# Mutating a minibinder against a Bacillota multidrug transporter

A leucine near the target's C terminus lies where two helices of the starting binder converge, with polar side chains and arginines nearby. The target is a multidrug transporter from Bacillota, possibly just one domain, and the minibinder has 94 residues. All structures and outcomes here come from computation, not experiment.

Target sequence: MVGLSEKDWKLFRKNLPEWQEAYMGKLVEEYKEILNSDKLSSDKYWALEGRLKADKRNPGVVITDISRSNFYNHLVSLLRYKVITMDDLRDFSDDTKDIIKRLIG

Starting binder: SKEEKEVYDLGKKLFSKMSVEELQEVLKIIPFLKNPENYDKSKEAVKDRENMRKFFKIYDKALEVAEKGPDDALSKLENMLMNIAIKHILKKTA

Here is the predicted structure of the unmutated complex.
């Protein structure tokens, strides 16, 4: 991948599980809110099932094709889903941060 | 596969003609298109923009190809299209 340093790749692989854990903590709190509402039990069950199914599309829950060739894809998707912010990229190289800014506009 | 290569070739041809702003829009929306509600909203929002309509025709082709493939086929096709868009953005903004 053009411009990808081994240091940035290793940093991504180190941070990704931590980013996902934090994000899924937020999801778990949202799931608790669904279950704590005053709705019927069946409404809660199917609302939770729907959220779990939808959230599997979120890169903060799972990325199915982690690779160097998809490195910038992964970062863009994580930013678009607000799993991370640009501040979370502060320790990445200036080249990577510049590339991401050019992709996001 | 042969069908996946067809999606790649179509994406490459279209994306080479797109502006940086259009390519950035593709990168903005692709991560959400698996959700049917997001798909419908995005398609409606850009329906008057010729290159974005052409993008959706390519994405629809990717959906057809992915339906016949393994469970991760759509994600791989989406990553492929994103990588093409990224390549063109970086080339045009170098």
């Amino acid at each position: 991948m053009v411009g990808l340093s081994e240091k940035d790749w290793k940093l991504f692989r180190k941070n990704l599980p931590e980013w996902q854990e934090a994000y899924m903590g937020k999801l778990v709190e949202e799931y608790k809110e669904i279950l704590n509402s005053d709705k019927l039990s069946s409404d809660k069950y199917w609302a939770l099932e729907g959220r779990l199914k939808a959230d599997k599309r979120n890169p903060g829950v799972v990325i199915t094709d982690i690779s160097r060739s998809n490195f910038y894809n992964h970062l863009v998707s994580l930013l678009r889903y607000k799993v991370i912010t640009m501040d979370d990229l502060r320790d990445f190289s200036d080249d990577t941060k510049d590339i991401i800014k050019r992709l996001i506009g | 596969s042969k069908e996946e290569k067809e999606v790649y070739d179509l994406g490459k041809k279209l994306f080479s003609k797109m502006s940086v702003e259009e390519l950035q829009e593709v990168l903005k929306i692709i991560p959400f298109l698996k959700n049917p509600e997001n798909y419908d909203k995005s398609k409606e929002a850009v329906k008057d923009r010729e290159n974005m309509r052409k993008f959706f025709k390519i994405y629809d082709k990717a959906l057809e190809v992915a339906e016949k493939g393994p469970d991760d086929a759509l994600s791989k096709l989406e990553n492929m299209l994103m990588n093409i868009a990224i390549k063109h953005i970086l080339k045009k903004t170098a």

That leucine is target Leu103, approached by binder helices 2 and 5. Each variant is built on the incumbent, the best design so far, and compared with it. Mutations are always in the binder.

## Gln24Glu

Gln24, in helix 2, hydrogen-bonds to the backbone of target Arg102. With Gln24Glu, the binder is expected to bind far less tightly. No reliable complex emerges. Glutamate lacks glutamine's amide donor, so it probably cannot satisfy a backbone carbonyl here.

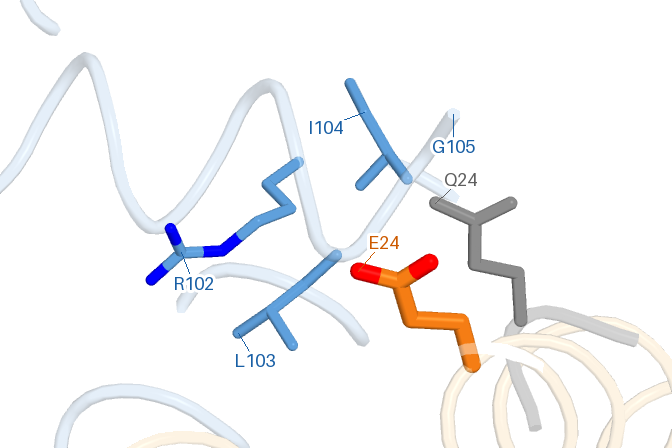
Gln24Glu beside target Arg102 and Leu103, with the old side chain gray, the new one orange and target residues blue. In every panel, a dashed line is a polar contact in that particular model; the text counts only contacts that most of the models share.

## Leu27Gln, Lys28Ala and Lys34Ile

In helix 2, Leu27 rests against target Leu103 and Lys28 against target Arg80, while loop residue Lys34 grazes target Arg57. Under these mutations, the modelled interface becomes weaker.

Gln27 hydrogen-bonds to the Leu103 backbone, Ala28 still meets Arg80, and Ile34 settles against Arg57, which also gains a salt bridge from binder Glu78. However, binder Phe32 loses target Arg80 and Tyr81, and binder Asn79 loses target Asn70. The lost packing may outweigh the gains.

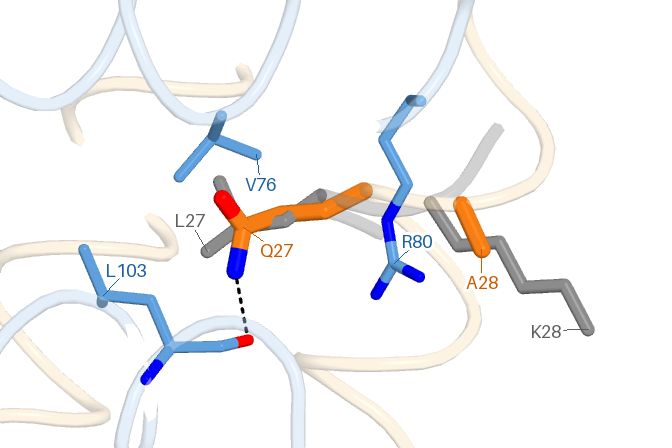
Leu27Gln and Lys28Ala with target Val76, Arg80 and Leu103.

## Glu67Lys, Asp72Glu and Ala73Gln

Binder Glu67 in helix 4 and Asp72 and Ala73 in helix 5 make no lasting target contact. For this variant, predicted binding improves, and it becomes the incumbent. The new side chains also stay off the target, so contacts explain nothing, and none of the three can be credited individually.

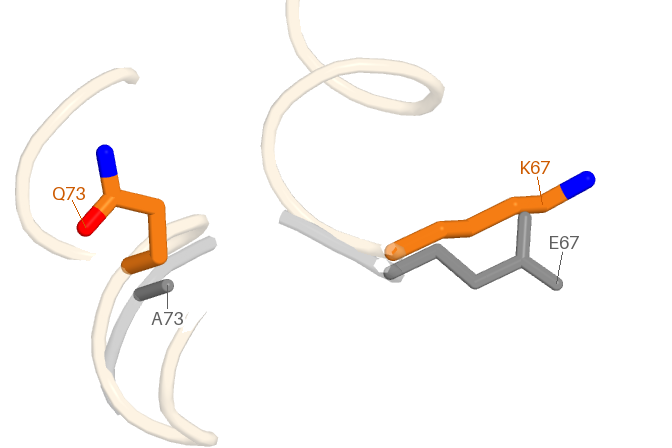
Glu67Lys and Ala73Gln, with no target residue close enough to draw.

## Ile89Val

Ile89, in helix 5, leans on target Leu103. Per the model, binding after Ile89Val moves sharply downward. The binder has no dependable placement. Valine is just one carbon smaller, suggesting that this hydrophobic contact needs isoleucine's reach.

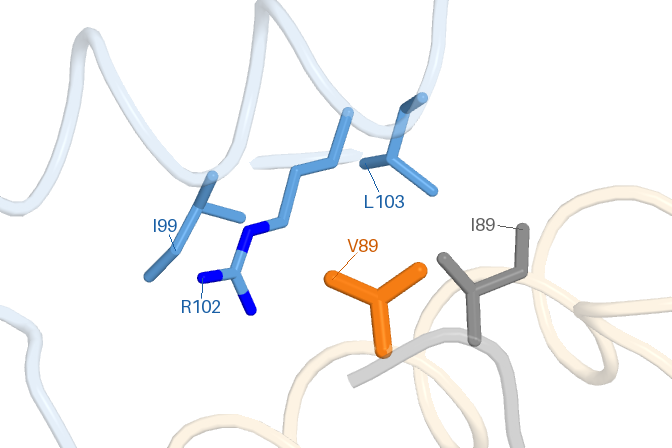
Ile89Val near target Ile99, Arg102 and Leu103.

## Leu27Val

Leu27 contacts target Leu103 from helix 2. With Leu27Val, the binder is expected to bind about as tightly, so the incumbent stays. Val27 meets target Val76 instead, and one hydrophobic contact plausibly replaces the other.

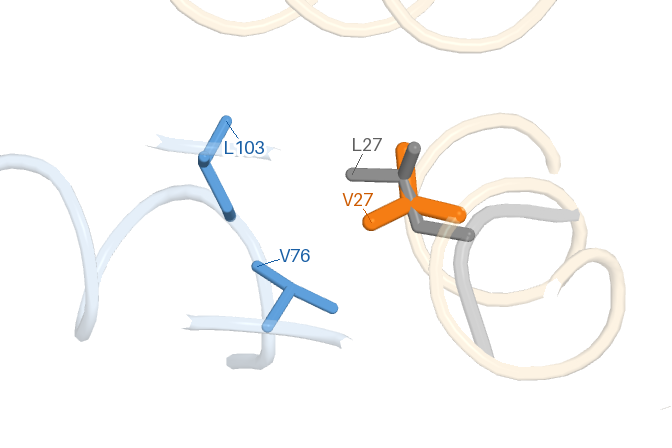
Leu27Val with target Val76 and Leu103.

## Pro31Ser, Met82Tyr and Ile86Ser

Pro31 in helix 2 lies against target Ser77 and Tyr81, with a backbone hydrogen bond to the latter. In helix 5, Met82 covers target Asn73 and Val76, and Ile86 covers target Tyr72 and Leu103. Under these mutations, the computed interface becomes much weaker.

Ser31 keeps the backbone bond but shifts to Arg80, and Tyr82 retains methionine's partners. Ser86 only brushes Leu103, and binder Asn79 and Asn83 lose their hydrogen bonds to target Asn73. Lost hydrophobic bulk is a plausible contributor.

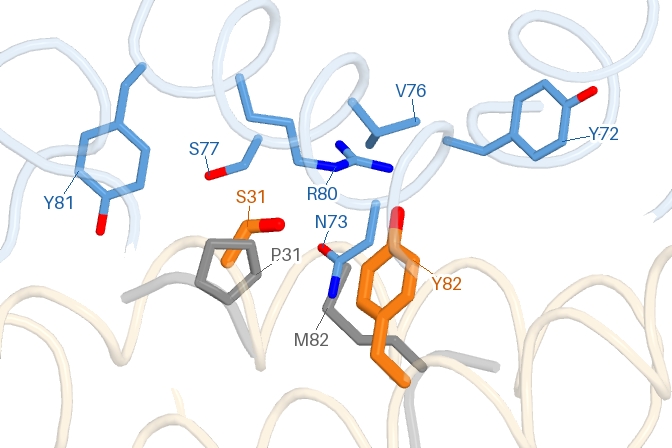
Pro31Ser and Met82Tyr near target Asn73, Val76, Ser77, Arg80 and Tyr81.

## Met52Leu

Met52, in helix 4, has no persistent target contact. For Met52Leu, predicted binding deteriorates greatly. Leu52 is also off the interface, though binder Leu90 stops packing against target Arg102. That hardly explains such a drop; disturbed packing within the binder is one guess.

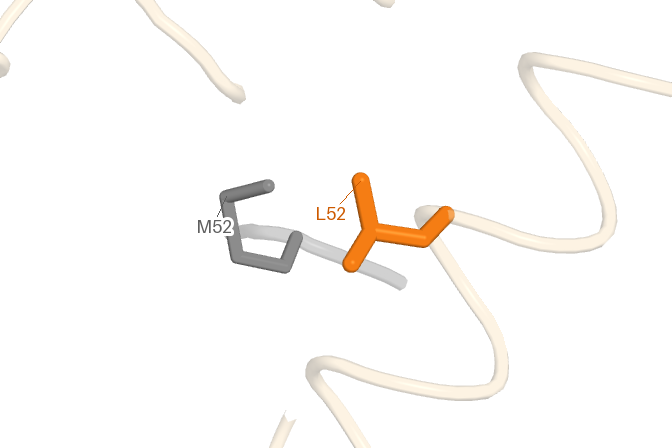
Met52Leu, with the old binder laid onto the new pose and no target residue within drawing range.

## Lys28Gln, Met82Ser and Ile86Met

In the incumbent, Lys28 lies along target Arg80 and shares a backbone hydrogen bond with it. Met82 touches target Asn73 and Val76, and Ile86 touches target Tyr72 and Leu103. Per the model, binding after these mutations falls steeply.

Met86 keeps isoleucine's partners and adds Asn73, but Gln28 and Ser82 scarcely reach the target. The binder shifts, losing contacts at its Pro31, Phe32 and Asn79. Loosening both helices together may be the cause.

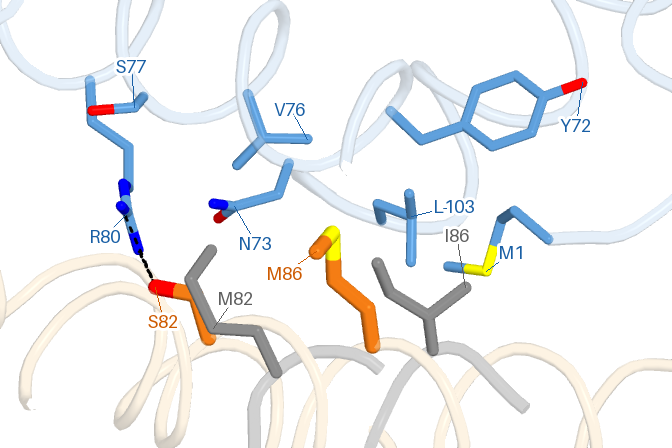
Ile86Met and Met82Ser near target Tyr72, Asn73, Val76 and Leu103.

## Asn79Ser, Asn83Leu and Ile86Leu

Along helix 5, Asn79 touches target Asn70, both Asn79 and Asn83 hydrogen-bond to target Asn73, and Ile86 meets target Tyr72 and Leu103. With these mutations, the binder is expected to bind far less tightly. No convincing arrangement is found. Removing both amides from a polar patch could be responsible, but so could the altered branching at 86.

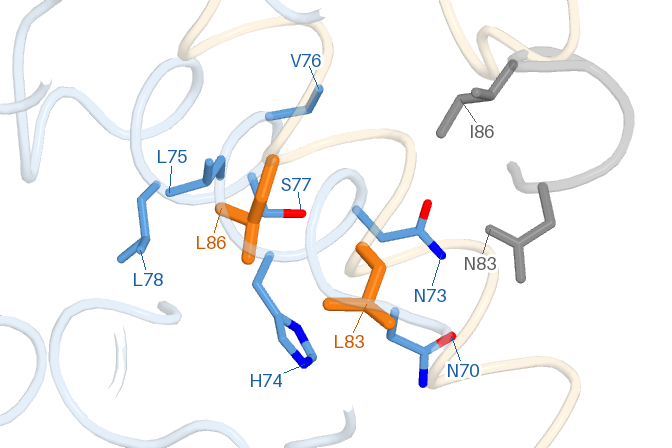
Ile86Leu and Asn83Leu laid onto the earlier design's pose, near target Asn70, Asn73 and Val76.

## Ile86Ser

Here Ile86, which bridges target Tyr72 and Leu103, changes alone. Under Ile86Ser, the predicted interface becomes much weaker. The docking is uncertain, presumably because a small polar serine cannot fill this hydrophobic space. This mutation could have sufficed to sink the earlier triple containing it.

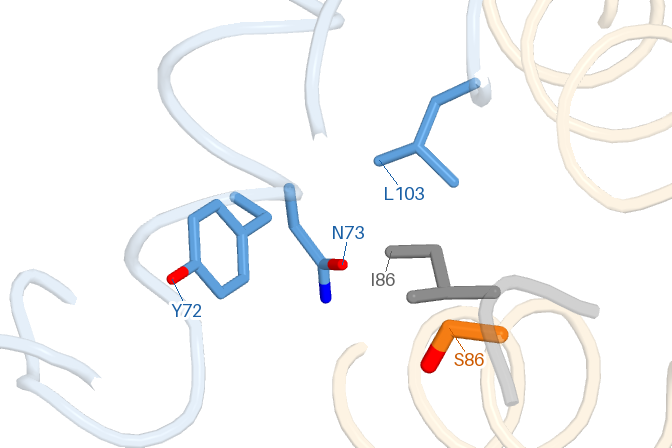
Ile86Ser laid onto the earlier design's pose, with target Tyr72, Asn73 and Leu103.

## Leu90Phe

Leu90, in helix 5, nestles among target Ile99, Arg102 and Leu103, with a backbone hydrogen bond to Arg102. For Leu90Phe, modelled binding deteriorates badly. No trustworthy complex results. The rigid ring is probably too bulky for this niche.

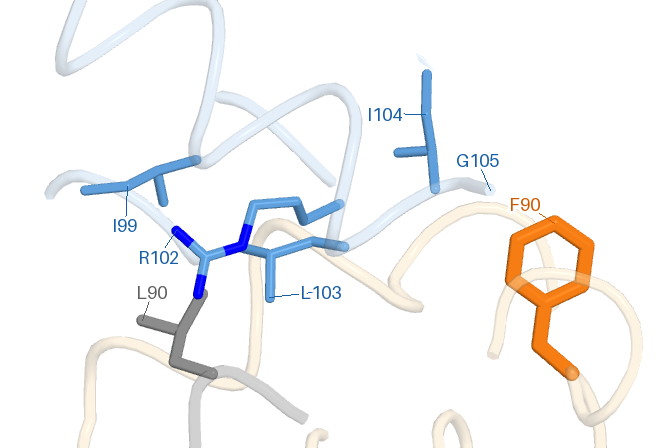
Leu90Phe laid onto the earlier design's pose, near target Ile99, Arg102 and Leu103.

## Phe32Tyr, Asn79Tyr and Ala94Gly

Phe32, in helix 2, sits against target Arg80 and Tyr81. Asn79 engages target Asn70 and Asn73, and terminal Ala94 skims target Arg102. Per the model, binding after these mutations moves downward.

Tyr32 only grazes its partners, and Gly94 remains marginal. Tyr79 spreads over target Asn70, Asn73 and His74 without asparagine's hydrogen bonds. Either tyrosine could be at fault.

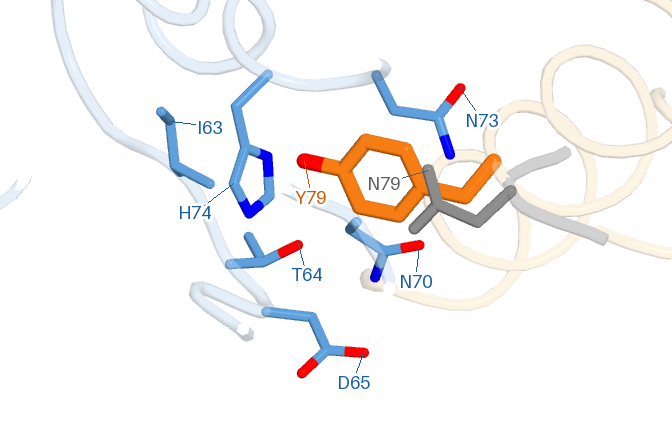
Asn79Tyr near target Asn70, Asn73 and His74.

## Lys5Glu, Phe32Glu and Met82Gln

Lys5, in helix 1, is off the interface. Phe32 contacts target Arg80 and Tyr81, and Met82 contacts target Asn73 and Val76. With these mutations, the binder is expected to bind much less tightly. It cannot be placed reliably. Making two hydrophobic contacts polar is the likely cost, even with an arginine available to pair with Glu32.

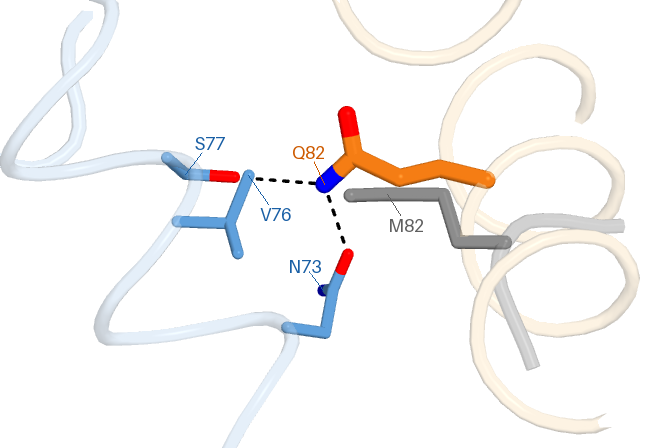
Met82Gln with target Asn73, Val76 and Ser77.

## Lys28Ser, Met82Tyr and Thr93Glu

Lys28 engages target Arg80, Met82 covers target Asn73 and Val76, and Thr93, late in helix 5, hydrogen-bonds to target Arg102. Under these mutations, the computed interface becomes far weaker. No clear binding mode remains. Three contact points change together, so the cause is unresolved.

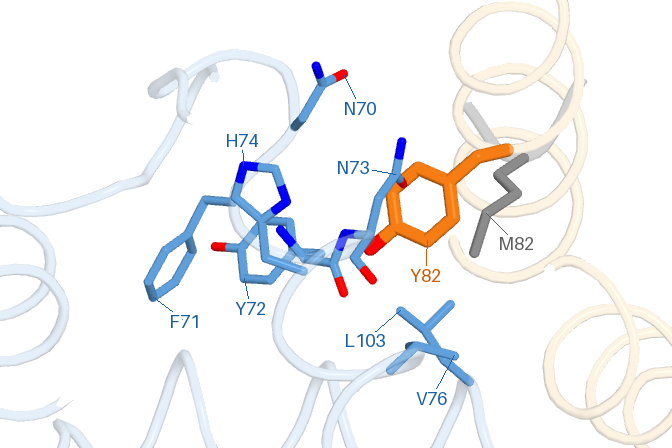
Met82Tyr laid onto the earlier design's pose, near target Tyr72, Asn73 and Val76.

## Ser75Arg

Ser75, in helix 5, lightly touches Thr64 in a target loop. For Ser75Arg, predicted binding deteriorates severely. The complex is poorly defined. Arginine may crowd the loop or be repelled by nearby target Arg57.

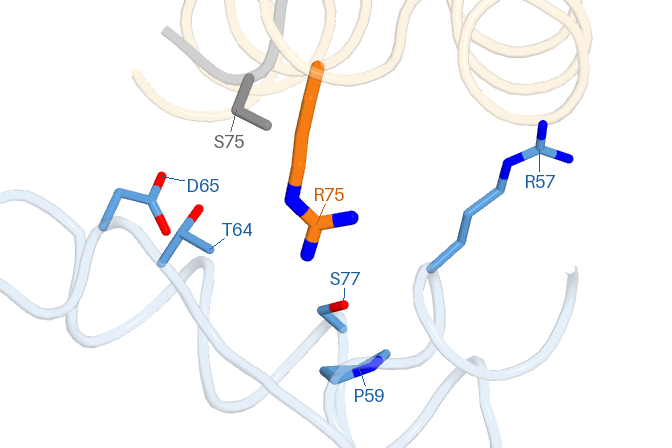
Ser75Arg near target Arg57, Thr64 and Asp65.

## Asn83Gln

Asn83 hydrogen-bonds to target Asn73 in the incumbent. Per the model, binding after Asn83Gln stays roughly level, and the mutation is not kept. Gln83 bonds to target Asn70 and the Ser69 backbone instead, suggesting that this polar patch offers an amide alternative partners.

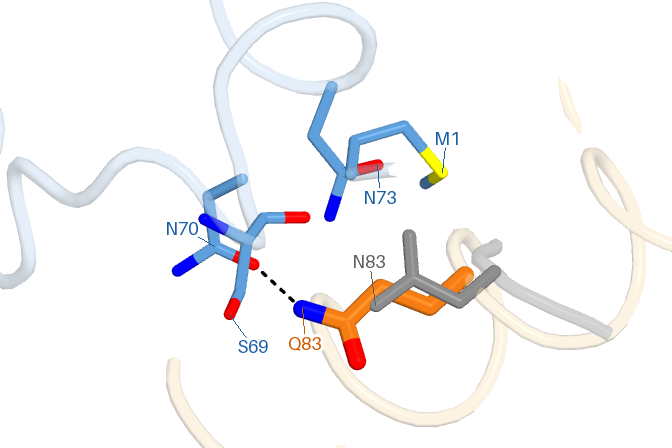
Asn83Gln with target Ser69, Asn70 and Asn73.

## Lys87Glu

Lys87, in helix 5, has no regular target partner. With Lys87Glu, the binder is expected to bind more tightly, making this the new incumbent.

Glu87 has no partner either. Binder Asn83 gains a hydrogen bond to the target Ser69 backbone, and binder Ile86 adds packing with target Asn73. Meanwhile, binder Asn79 loses its bonds to Asn73, and Leu90 its packing with target Arg102. These mixed changes give no clear explanation, though negative charge may suit this arginine-bearing surface.

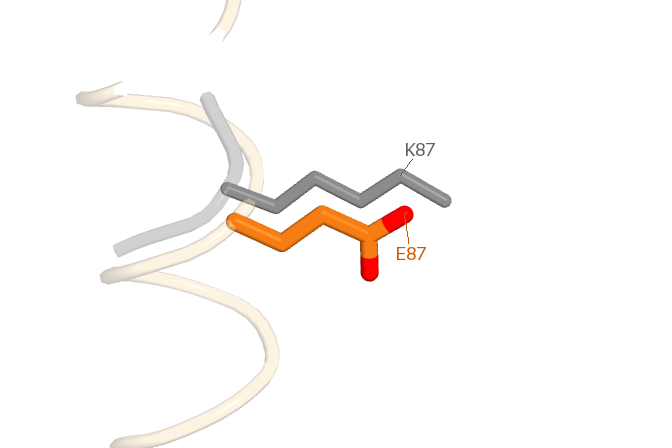
Lys87Glu, with no target residue near enough to draw.

## What this target wants from a binder

The overall best design carries Glu67Lys, Asp72Glu, Ala73Gln and Lys87Glu. It is predicted to bind far better than the start, with a confidently modelled interface.

Final binder: SKEEKEVYDLGKKLFSKMSVEELQEVLKIIPFLKNPENYDKSKEAVKDRENMRKFFKIYDKALEVAKKGPDEQLSKLENMLMNIAIEHILKKTA

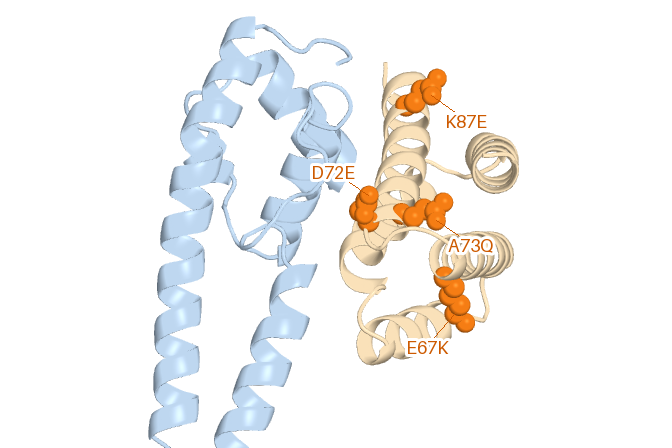
The final complex, with the target pale blue, the binder pale orange and side chains that differ from the start as orange spheres.

The predictions favor closely fitted aliphatic side chains around target Leu103: binder Ile86, Ile89 and Leu90. Avoid serine at 86, valine at 89 and phenylalanine at 90. Binder position 27 accepts leucine or valine.

At the polar edges, they favor neutral glutamine over glutamate at binder position 24, facing the target Arg102 backbone. Either asparagine or glutamine suits 83, facing the target's Ser69, Asn70 and Asn73 patch. Avoid arginine at 75 and leucine at 52, although neither position is a substantial contact.

Binder Lys28, Pro31 and Phe32 cover target Arg80 and Tyr81, while Asn79, Met82 and Thr93 extend the helix 5 interface. Keeping them looks prudent, though they were only mutated in combinations. Both predicted gains come from positions without steady target contact, so these results favor preserving the contact residues and exploring the surface around them.